Shaping a minibinder for a MarR family regulator

The target was a MarR family transcriptional regulator from Pseudomonadota, possibly a single domain of the protein. Its site was largely helical, mixing hydrophobic patches with polar and charged side chains. The binder had 64 residues, with two helices joined by a loop. All structures and binding outcomes here came from computation, and none was measured.

Target sequence: MLRVVARRYDEQLAQAGLKGTQYSLLSHLVVSSPVQPSLLAADMGLDASTLTRNLAVLADQGWVQMVPGDDGRSRRVLITDAGRAKRAEGLPYWKAAQQSLNQRLGEPDVAALHALLDRGFARLADDTPALAE

Starting binder: MRRLRRALARERRYVAAYGFIIFAEEDYDDDGTEAGRRHFRRARRRTRFLLWLLDRAIDAVDAA

In silico complex, binder last:
């Protein structure tokens, strides 16, 4: 099911030279950078090996870099100026994909889905420490 | 049950990879704004909740 949804984002974001996974990762890093890879993986729900591969691709493009942490041992992922610019280049294509998906699903149904997820999270977060992060 | 587990695991991978950009209603055009951070946190909450639900479903299949 979600493969079809993912393809809509990939088709649009390819016009900026991005995959949807790359746009998503850069979007997290705009807010969270600099961040430990383990915390980023946990935040996104990705396993460590998947995140490592995805970060390596972004690093090869010059969009992120690994920097030493405060203790000199742990590493942090830092989004570069080029990475911020690439993510900004992707923004109108992400918006186009989002609008296309919302029109296909119907905006009232999309709003209802979002509200259900928000209510479900709020009702369970107090009793679910792993969810309440 | 193996077929269902594989399907759930596949959907989980897509939610982990794309969920944030799927559930975002707006993007933050200005870095560092509080409005942008609220949109990010909301999309993250939606994504994390759906991942949590999928993990519960996978656990239920594994327990059967």
């Amino acid at each position: 099911m979600l493969r079809v949804v993912a393809r809509r984002y990939d088709e649009q974001l390819a016009q900026a030279g991005l995959k949807g996974t790359q746009y998503s990762l850069l979007s997290h890093l705009v807010v969270s950078s600099p961040v430990q890879p383990s915390l980023l993986a946990a935040d996104m729900g990705l396993d460590a090996s998947t995140l490592t591969r995805n970060l390596a691709v972004l690093a090869d493009q010059g969009w992120v870099q690994m920097v030493p942490g405060d203790d000199g041992r742990s590493r942090r992922v830092l989004i570069t100026d080029a990475g911020r610019a690439k993510r900004a280049e992707g923004l109108p294509y992400w918006k186009a994909a989002q609008q296309s998906l919302n029109q296909r699903l119907g905006e009232p149904d999309v709003a209802a889905l979002h509200a259900l997820l928000d209510r479900g999270f709020a009702r369970l977060a107090d009793d679910t420490p792993a969810l309440a992060e | 049950m193996r077929r269902l587990r594989r399907a759930l695991a596949r959907e989980r991978r897509y939610v982990a990879a794309y969920g944030f950009i799927i559930f975002a209603e707006e993007d933050y055009d200005d870095d560092g704004t509080e409005a942008g951070r609220r949109h990010f946190r909301r999309a993250r909450r939606r994504t994390r909740f759906l991942l949590w639900l999928l993990d519960r479903a996978i656990d239920a299949v594994d327990a059967a």

Each mutant was built from, and compared with, the best design so far, called the incumbent. Substituted residues always belonged to the binder, and their contact partners to the target.

1. Arg48→Lys altered a second-helix residue that hydrogen-bonded to the backbone of target Ala130 and lay against Glu133. Expected binding was on par with the incumbent's, and the starting design stayed. Lysine bonded to the Glu133 backbone instead, apparently an even exchange between flexible, positive side chains.

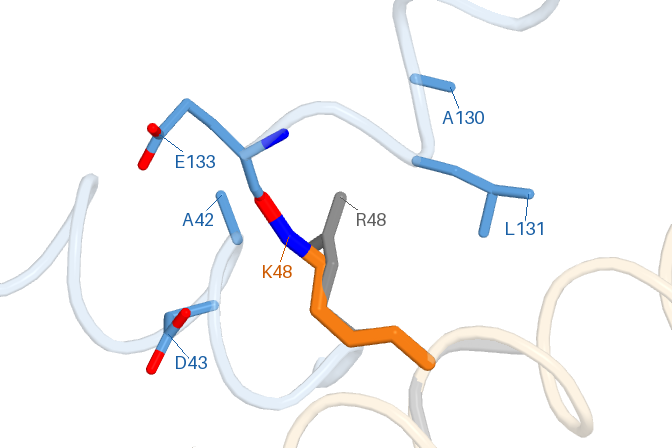
Arg48→Lys near target Ala130 and Glu133, with the old side chain gray, the new one orange and target residues blue. Dashes in these pictures mark polar contacts in a single prediction; a bond that most other predictions lack is treated as absent in the text.

2. Glu25→Gln removed the charge from a loop residue hydrogen-bonded to target His114. The computed outcome was flat for binding, and the mutant was set aside. Glutamine still touched His114 and bonded to Asn102, which may have compensated.

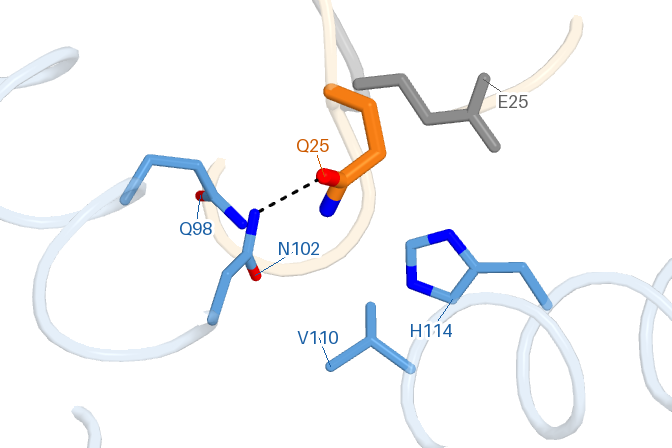
Glu25→Gln with target Asn102 and His114.

3. Arg12→Val, Glu26→Gly, Asp27→Ser and Arg46→Leu came together. Arg12 had bonded to the target's Gly45 backbone, Glu26 had grazed Trp94, and Asp27 and Arg46 had formed salt bridges with Arg87 and Asp118, respectively. The prediction was far poorer binding, and the mutant was discarded. No reliable placement emerged; losing so much polar pairing was a plausible cause, though no single substitution could be blamed.

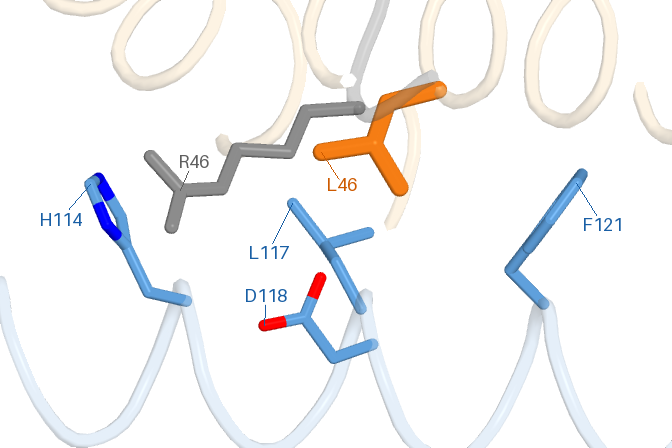
Arg46→Leu with target His114, Leu117, Asp118 and Phe121.

4. Glu11→Arg, Ile22→Glu, Phe23→Trp and Phe49→Val were combined. Glu11 had bonded to the target's N-terminal backbone, Ile22 had met Val5 and Tyr9, Phe23 had touched Leu117, and Phe49 had covered a patch from Leu117 to Leu131. With these substitutions the modelled complex was far less stable, and they were dropped. Arg11 lacked the hydrogen bonds, Glu22 and Trp23 hardly reached the target, and Val49 retained only Leu117 and Phe121. Together they probably stripped away too much hydrophobic contact.

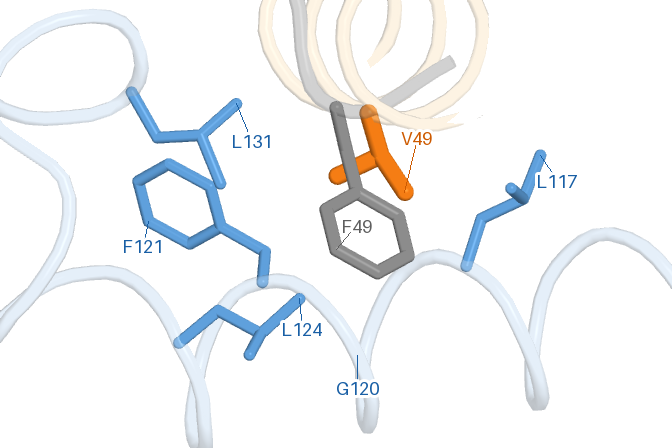
Phe49→Val with target Leu117, Phe121, Leu124 and Leu131.

5. Arg45→Leu changed a residue resting against target Phe121. Predicted recognition about equalled that of the incumbent, which remained. Leucine also met Phe121, suggesting that arginine's hydrocarbon stem, rather than its charge, supplied this contact.

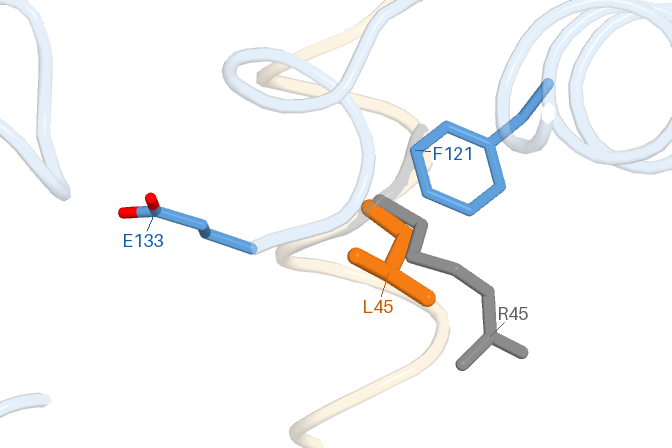
Arg45→Leu with target Phe121 and Glu133.

6. Arg10→Ala, Tyr28→Glu, Asp31→Leu and Arg48→Ser formed one mutant. Arg10 had sat near the like-charged target Arg3, Tyr28 against Val30, Val31 and Arg87, Asp31 paired with Arg84, and Arg48 beside the C-terminus. Binding was expected to match the incumbent's, and nothing was kept. Ala10 and Glu28 made no lasting contact and Ser48 very little, but Leu31 took over tyrosine's partners, perhaps balancing the losses.

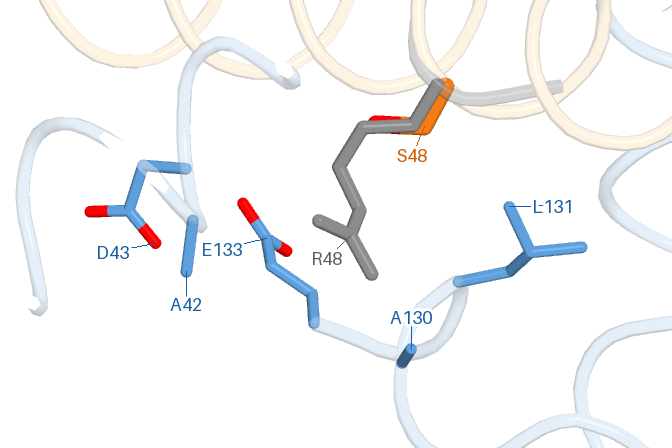
Arg48→Ser with target Ala130, Leu131 and Glu133.

7. Ala17→Asp enlarged a first-helix residue that only brushed target Thr21, Ser24 and Leu46. The computed effect on binding was neutral, so alanine stayed. Aspartate reached Thr21 but formed no salt bridge or hydrogen bond that might have repaid its desolvation.

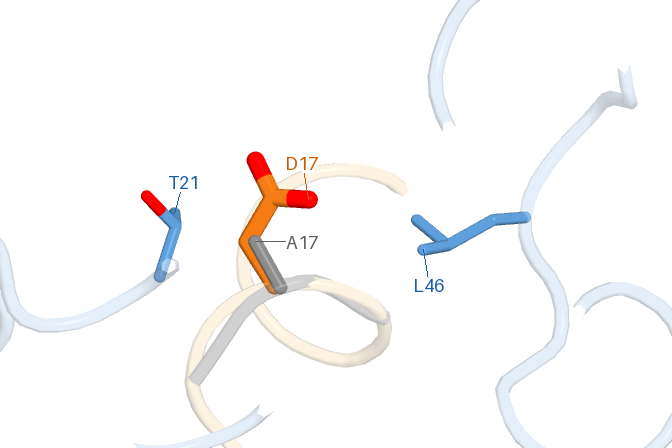
Ala17→Asp with target Thr21 and Leu46.

8. Phe20→Val replaced a ring lying against target Ser27 and His28. The prediction was improved binding, and this mutant became the incumbent. Valine contacted Ser24 and His28, while the backbone of binder Ala17 gained a hydrogen bond to Ser24. The smaller side chain may have let the helix settle more snugly.

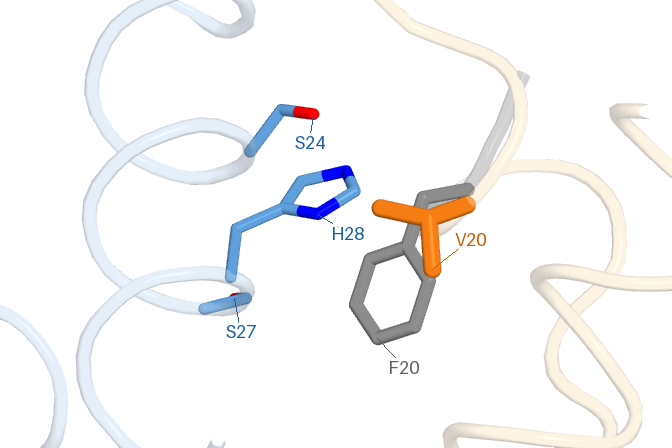
Phe20→Val with target Ser24, Ser27 and His28.

9. Tyr28→Val changed a loop residue that now touched target Ser27 and Arg87 and bonded to the latter through its backbone. The modelled complex was more stable, and valine was carried forward. It retained only the Ser27 contact, so the contacts did not explain the gain.

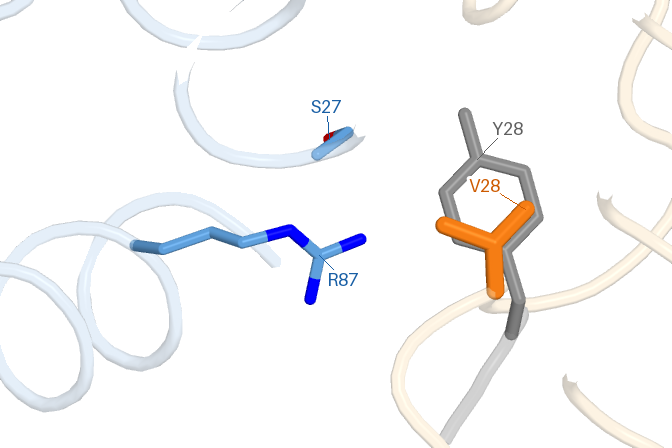
Tyr28→Val with target Ser27 and Arg87.

10. Arg44→Thr replaced the salt-bridge partner of target Asp43. Predicted recognition was poorer than the incumbent's, and arginine was retained. Threonine scarcely reached His28 or Asp43, and binder Asp27 lost its bridge to target Arg87. The position seemed to need length and positive charge.

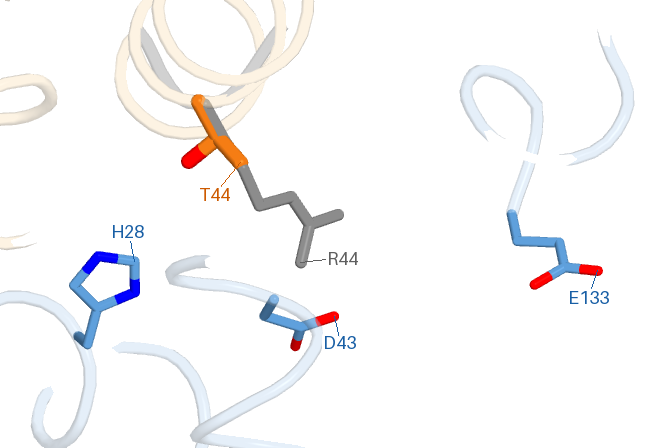
Arg44→Thr with target His28 and Asp43.

11. Tyr14→Glu, Ala17→Leu, Arg48→Lys and Phe49→Leu were made together. Tyr14 had touched target Leu2, Arg3 and Ala6; Ala17 had bonded to Ser24; Arg48 had made only glancing contacts; and Phe49 had met Leu117, Gly120, Phe121 and Leu124. Expected binding was stronger, and this mutant became the incumbent. Glu14 kept only Leu2, Lys48 remained peripheral and Leu49 gave up Leu124, while Leu17 kept its backbone bond and settled against Thr21, Leu46 and Thr50. That added packing may have helped, but its contribution was never isolated.

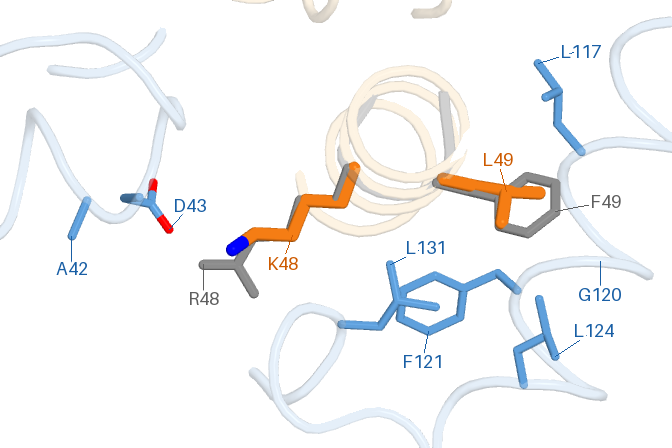
Phe49→Leu and Arg48→Lys with target Asp43, Leu117, Phe121 and Leu124.

12. Lys48→Asp reversed the charge of a residue skimming target Ala42, Asp43, Phe121 and the C-terminal region. The computed outcome was negative for binding, so lysine stayed. Aspartate touched Phe121, but binder Arg44 lost its bridge to target Asp43, and binder Trp52 left Thr128 and Leu131. A carboxylate so near Asp43 may have unsettled the helix.

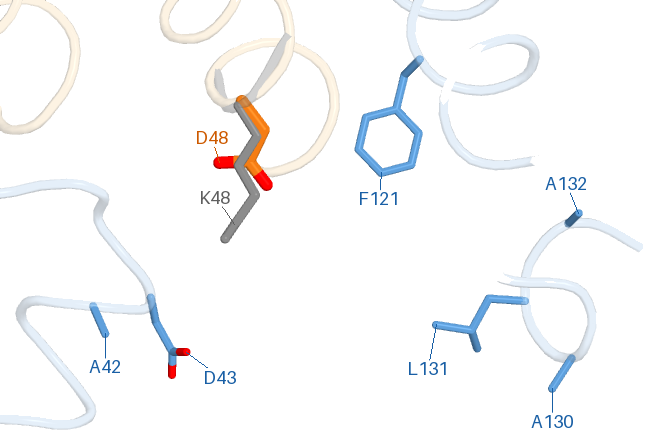
Lys48→Asp with target Asp43, Phe121 and Leu131.

13. Val28→Phe put a ring where valine touched target Ser27. Binding was predicted to be essentially unaffected, and valine stayed. Phenylalanine likewise met only Ser27, so bulk alone seemed not to explain tyrosine's earlier disadvantage.

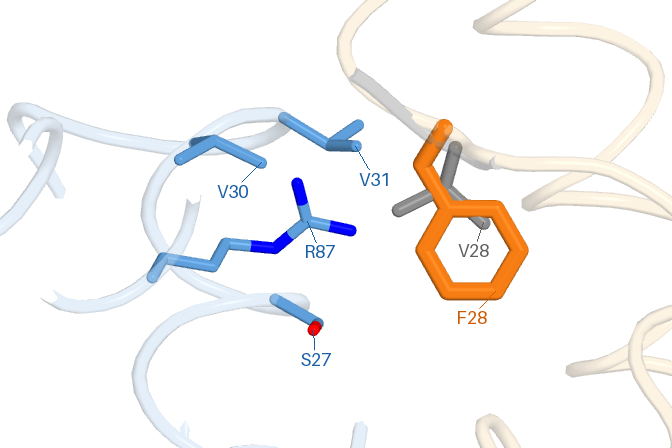
Val28→Phe with target Ser27 and Arg87.

14. Ile21→Val shortened a side chain nestled among target Tyr9, Gly20, Tyr23, Ser24 and Trp94. The modelled complex was less stable, and the mutant was rejected. Valine preserved the backbone hydrogen bonds to Trp94 and Gln98 but no longer packed against Gly20 or Trp94, probably leaving the pocket underfilled.

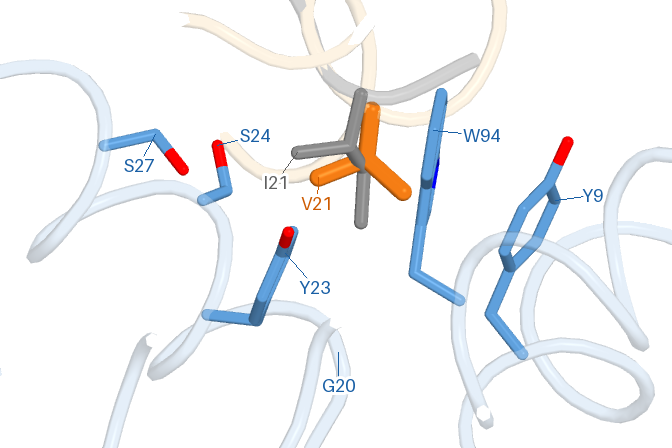
Ile21→Val with target Tyr9, Gly20, Tyr23, Ser24 and Trp94.

15. Arg42→His replaced a residue salt-bridged to target Asp118. Predicted recognition was about equal to that of the incumbent, which stood. Histidine made only faint contact with Asp118. The bridge was perhaps dispensable because binder Arg46 also paired with that aspartate.

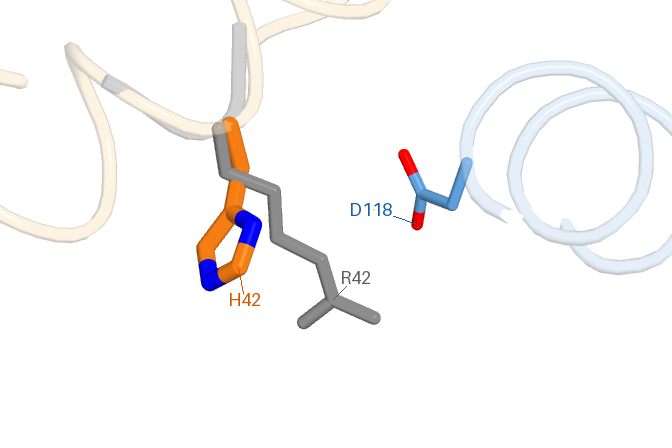
Arg42→His with target Asp118.

16. Ile21→Asn, Phe23→Arg, Arg42→Ser and Arg46→Glu were combined. Ile21 had occupied its pocket, Phe23 had touched target Leu117, and the arginines had paired with Asp118. Expected binding was far weaker, and the mutant was discarded. It could not be positioned with confidence. Polar groups at hydrophobic contacts and an acid facing Asp118 could each have contributed.

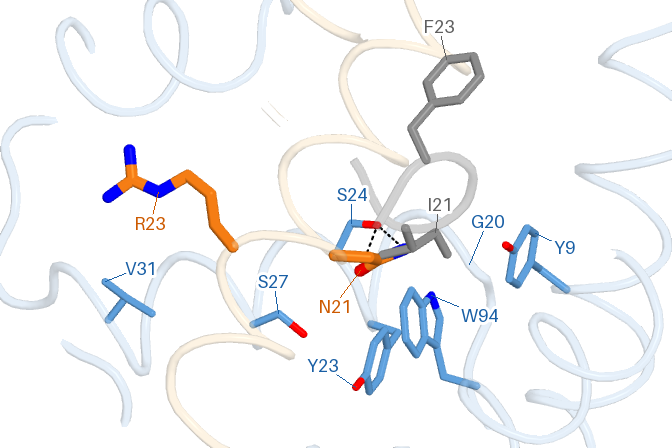
Ile21→Asn and Phe23→Arg with target Tyr9, Tyr23, Ser24 and Trp94.

17. Glu25→Leu exchanged the hydrogen-bond partner of target His114 for a hydrocarbon. The computed effect on binding was unfavorable, so glutamate stayed. Leucine touched His114 without bonding, and neighboring loop contacts with target Ser27, Val30 and Arg87 disappeared. Since glutamine had been tolerated, hydrogen bonding probably mattered more than charge.

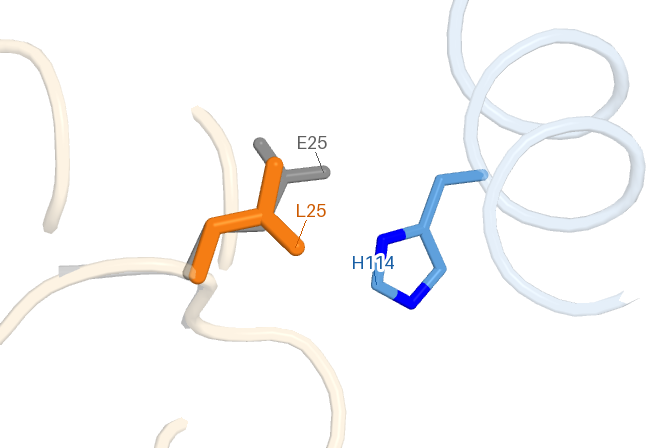
Glu25→Leu with target His114.

18. Ile21→Phe enlarged the residue enclosed by target Tyr9, Gly20, Tyr23, Ser24 and Trp94. The prediction was far poorer binding, and isoleucine remained. The ring touched the same neighbors, but the backbone bonds to Trp94 and Gln98 vanished, as did the hold of binder Glu25 on target His114. Excess bulk likely pushed the backbone away.

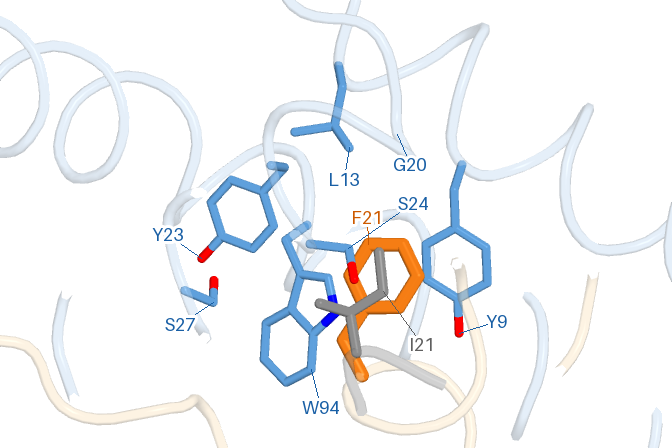
Ile21→Phe with target Tyr9, Gly20, Tyr23, Ser24 and Trp94.

19. Arg12→Asp, Val15→Ala, Val20→Ile and Arg42→Asp altered residues that engaged the target's Gly45 backbone, Leu2, His28 and Asp118, respectively. The complex was predicted to be far less stable, and the incumbent stood. No dependable binding arrangement was found. The charge reversals were plausible causes, since aspartate could not replace arginine as a hydrogen-bond donor and might repel Asp118, but neither was tested alone.

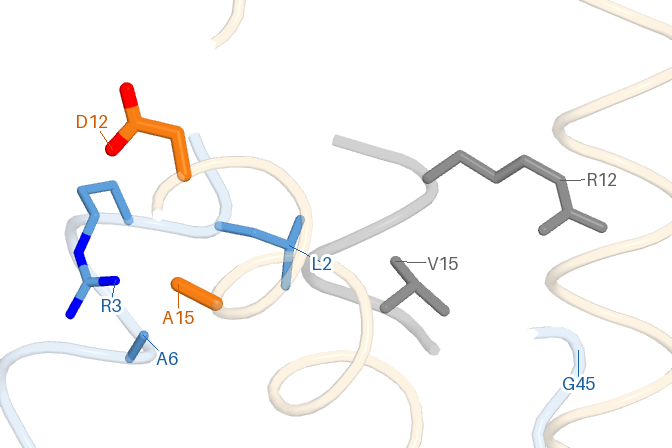
Arg12→Asp and Val15→Ala, laid onto the earlier design's pose, with target Leu2, Arg3, Ala6 and Gly45.

The best design overall was mutant 11, carrying Tyr14→Glu, Ala17→Leu, Phe20→Val, Tyr28→Val, Arg48→Lys and Phe49→Leu. Its interface was confidently modelled, and its predicted binding was far better than the starting design's.

Final binder: MRRLRRALARERREVALYGVIIFAEEDVDDDGTEAGRRHFRRARRRTKLLLWLLDRAIDAVDAA

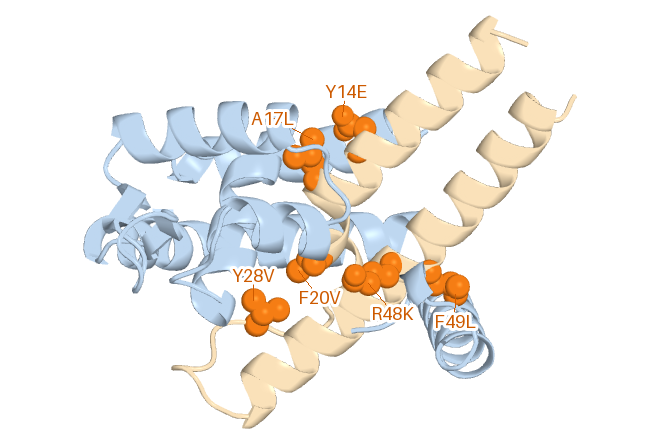
The final complex, with the target pale blue, the binder pale orange and side chains differing from the start as orange spheres.

The predictions favored a closely fitted hydrophobic center. Binder position 21 needed isoleucine in the pocket by target Tyr9 and Trp94, with its backbone free to hydrogen-bond; valine appeared too small and phenylalanine much too large. Valine was preferred to phenylalanine at 20 and to tyrosine at 28. Binder Leu17, Tyr18, Ile22, Phe23, Leu49 and Trp52 supplied further packing, although none was tested individually.

Around that center, the models favored a hydrogen-bonding side chain at binder position 25, near target His114, and arginine at 44, facing target Asp43. Binder Arg12, Asp27 and Arg46 made polar contacts that seemed prudent to preserve, though they were changed only in groups. Positions 42 and 45 tolerated histidine and leucine, respectively. The predictions argued against resizing Ile21, shortening Arg44, making position 25 nonpolar or placing an acid at 48 and, less certainly, against polar residues in the hydrophobic center or acids facing target Asp118.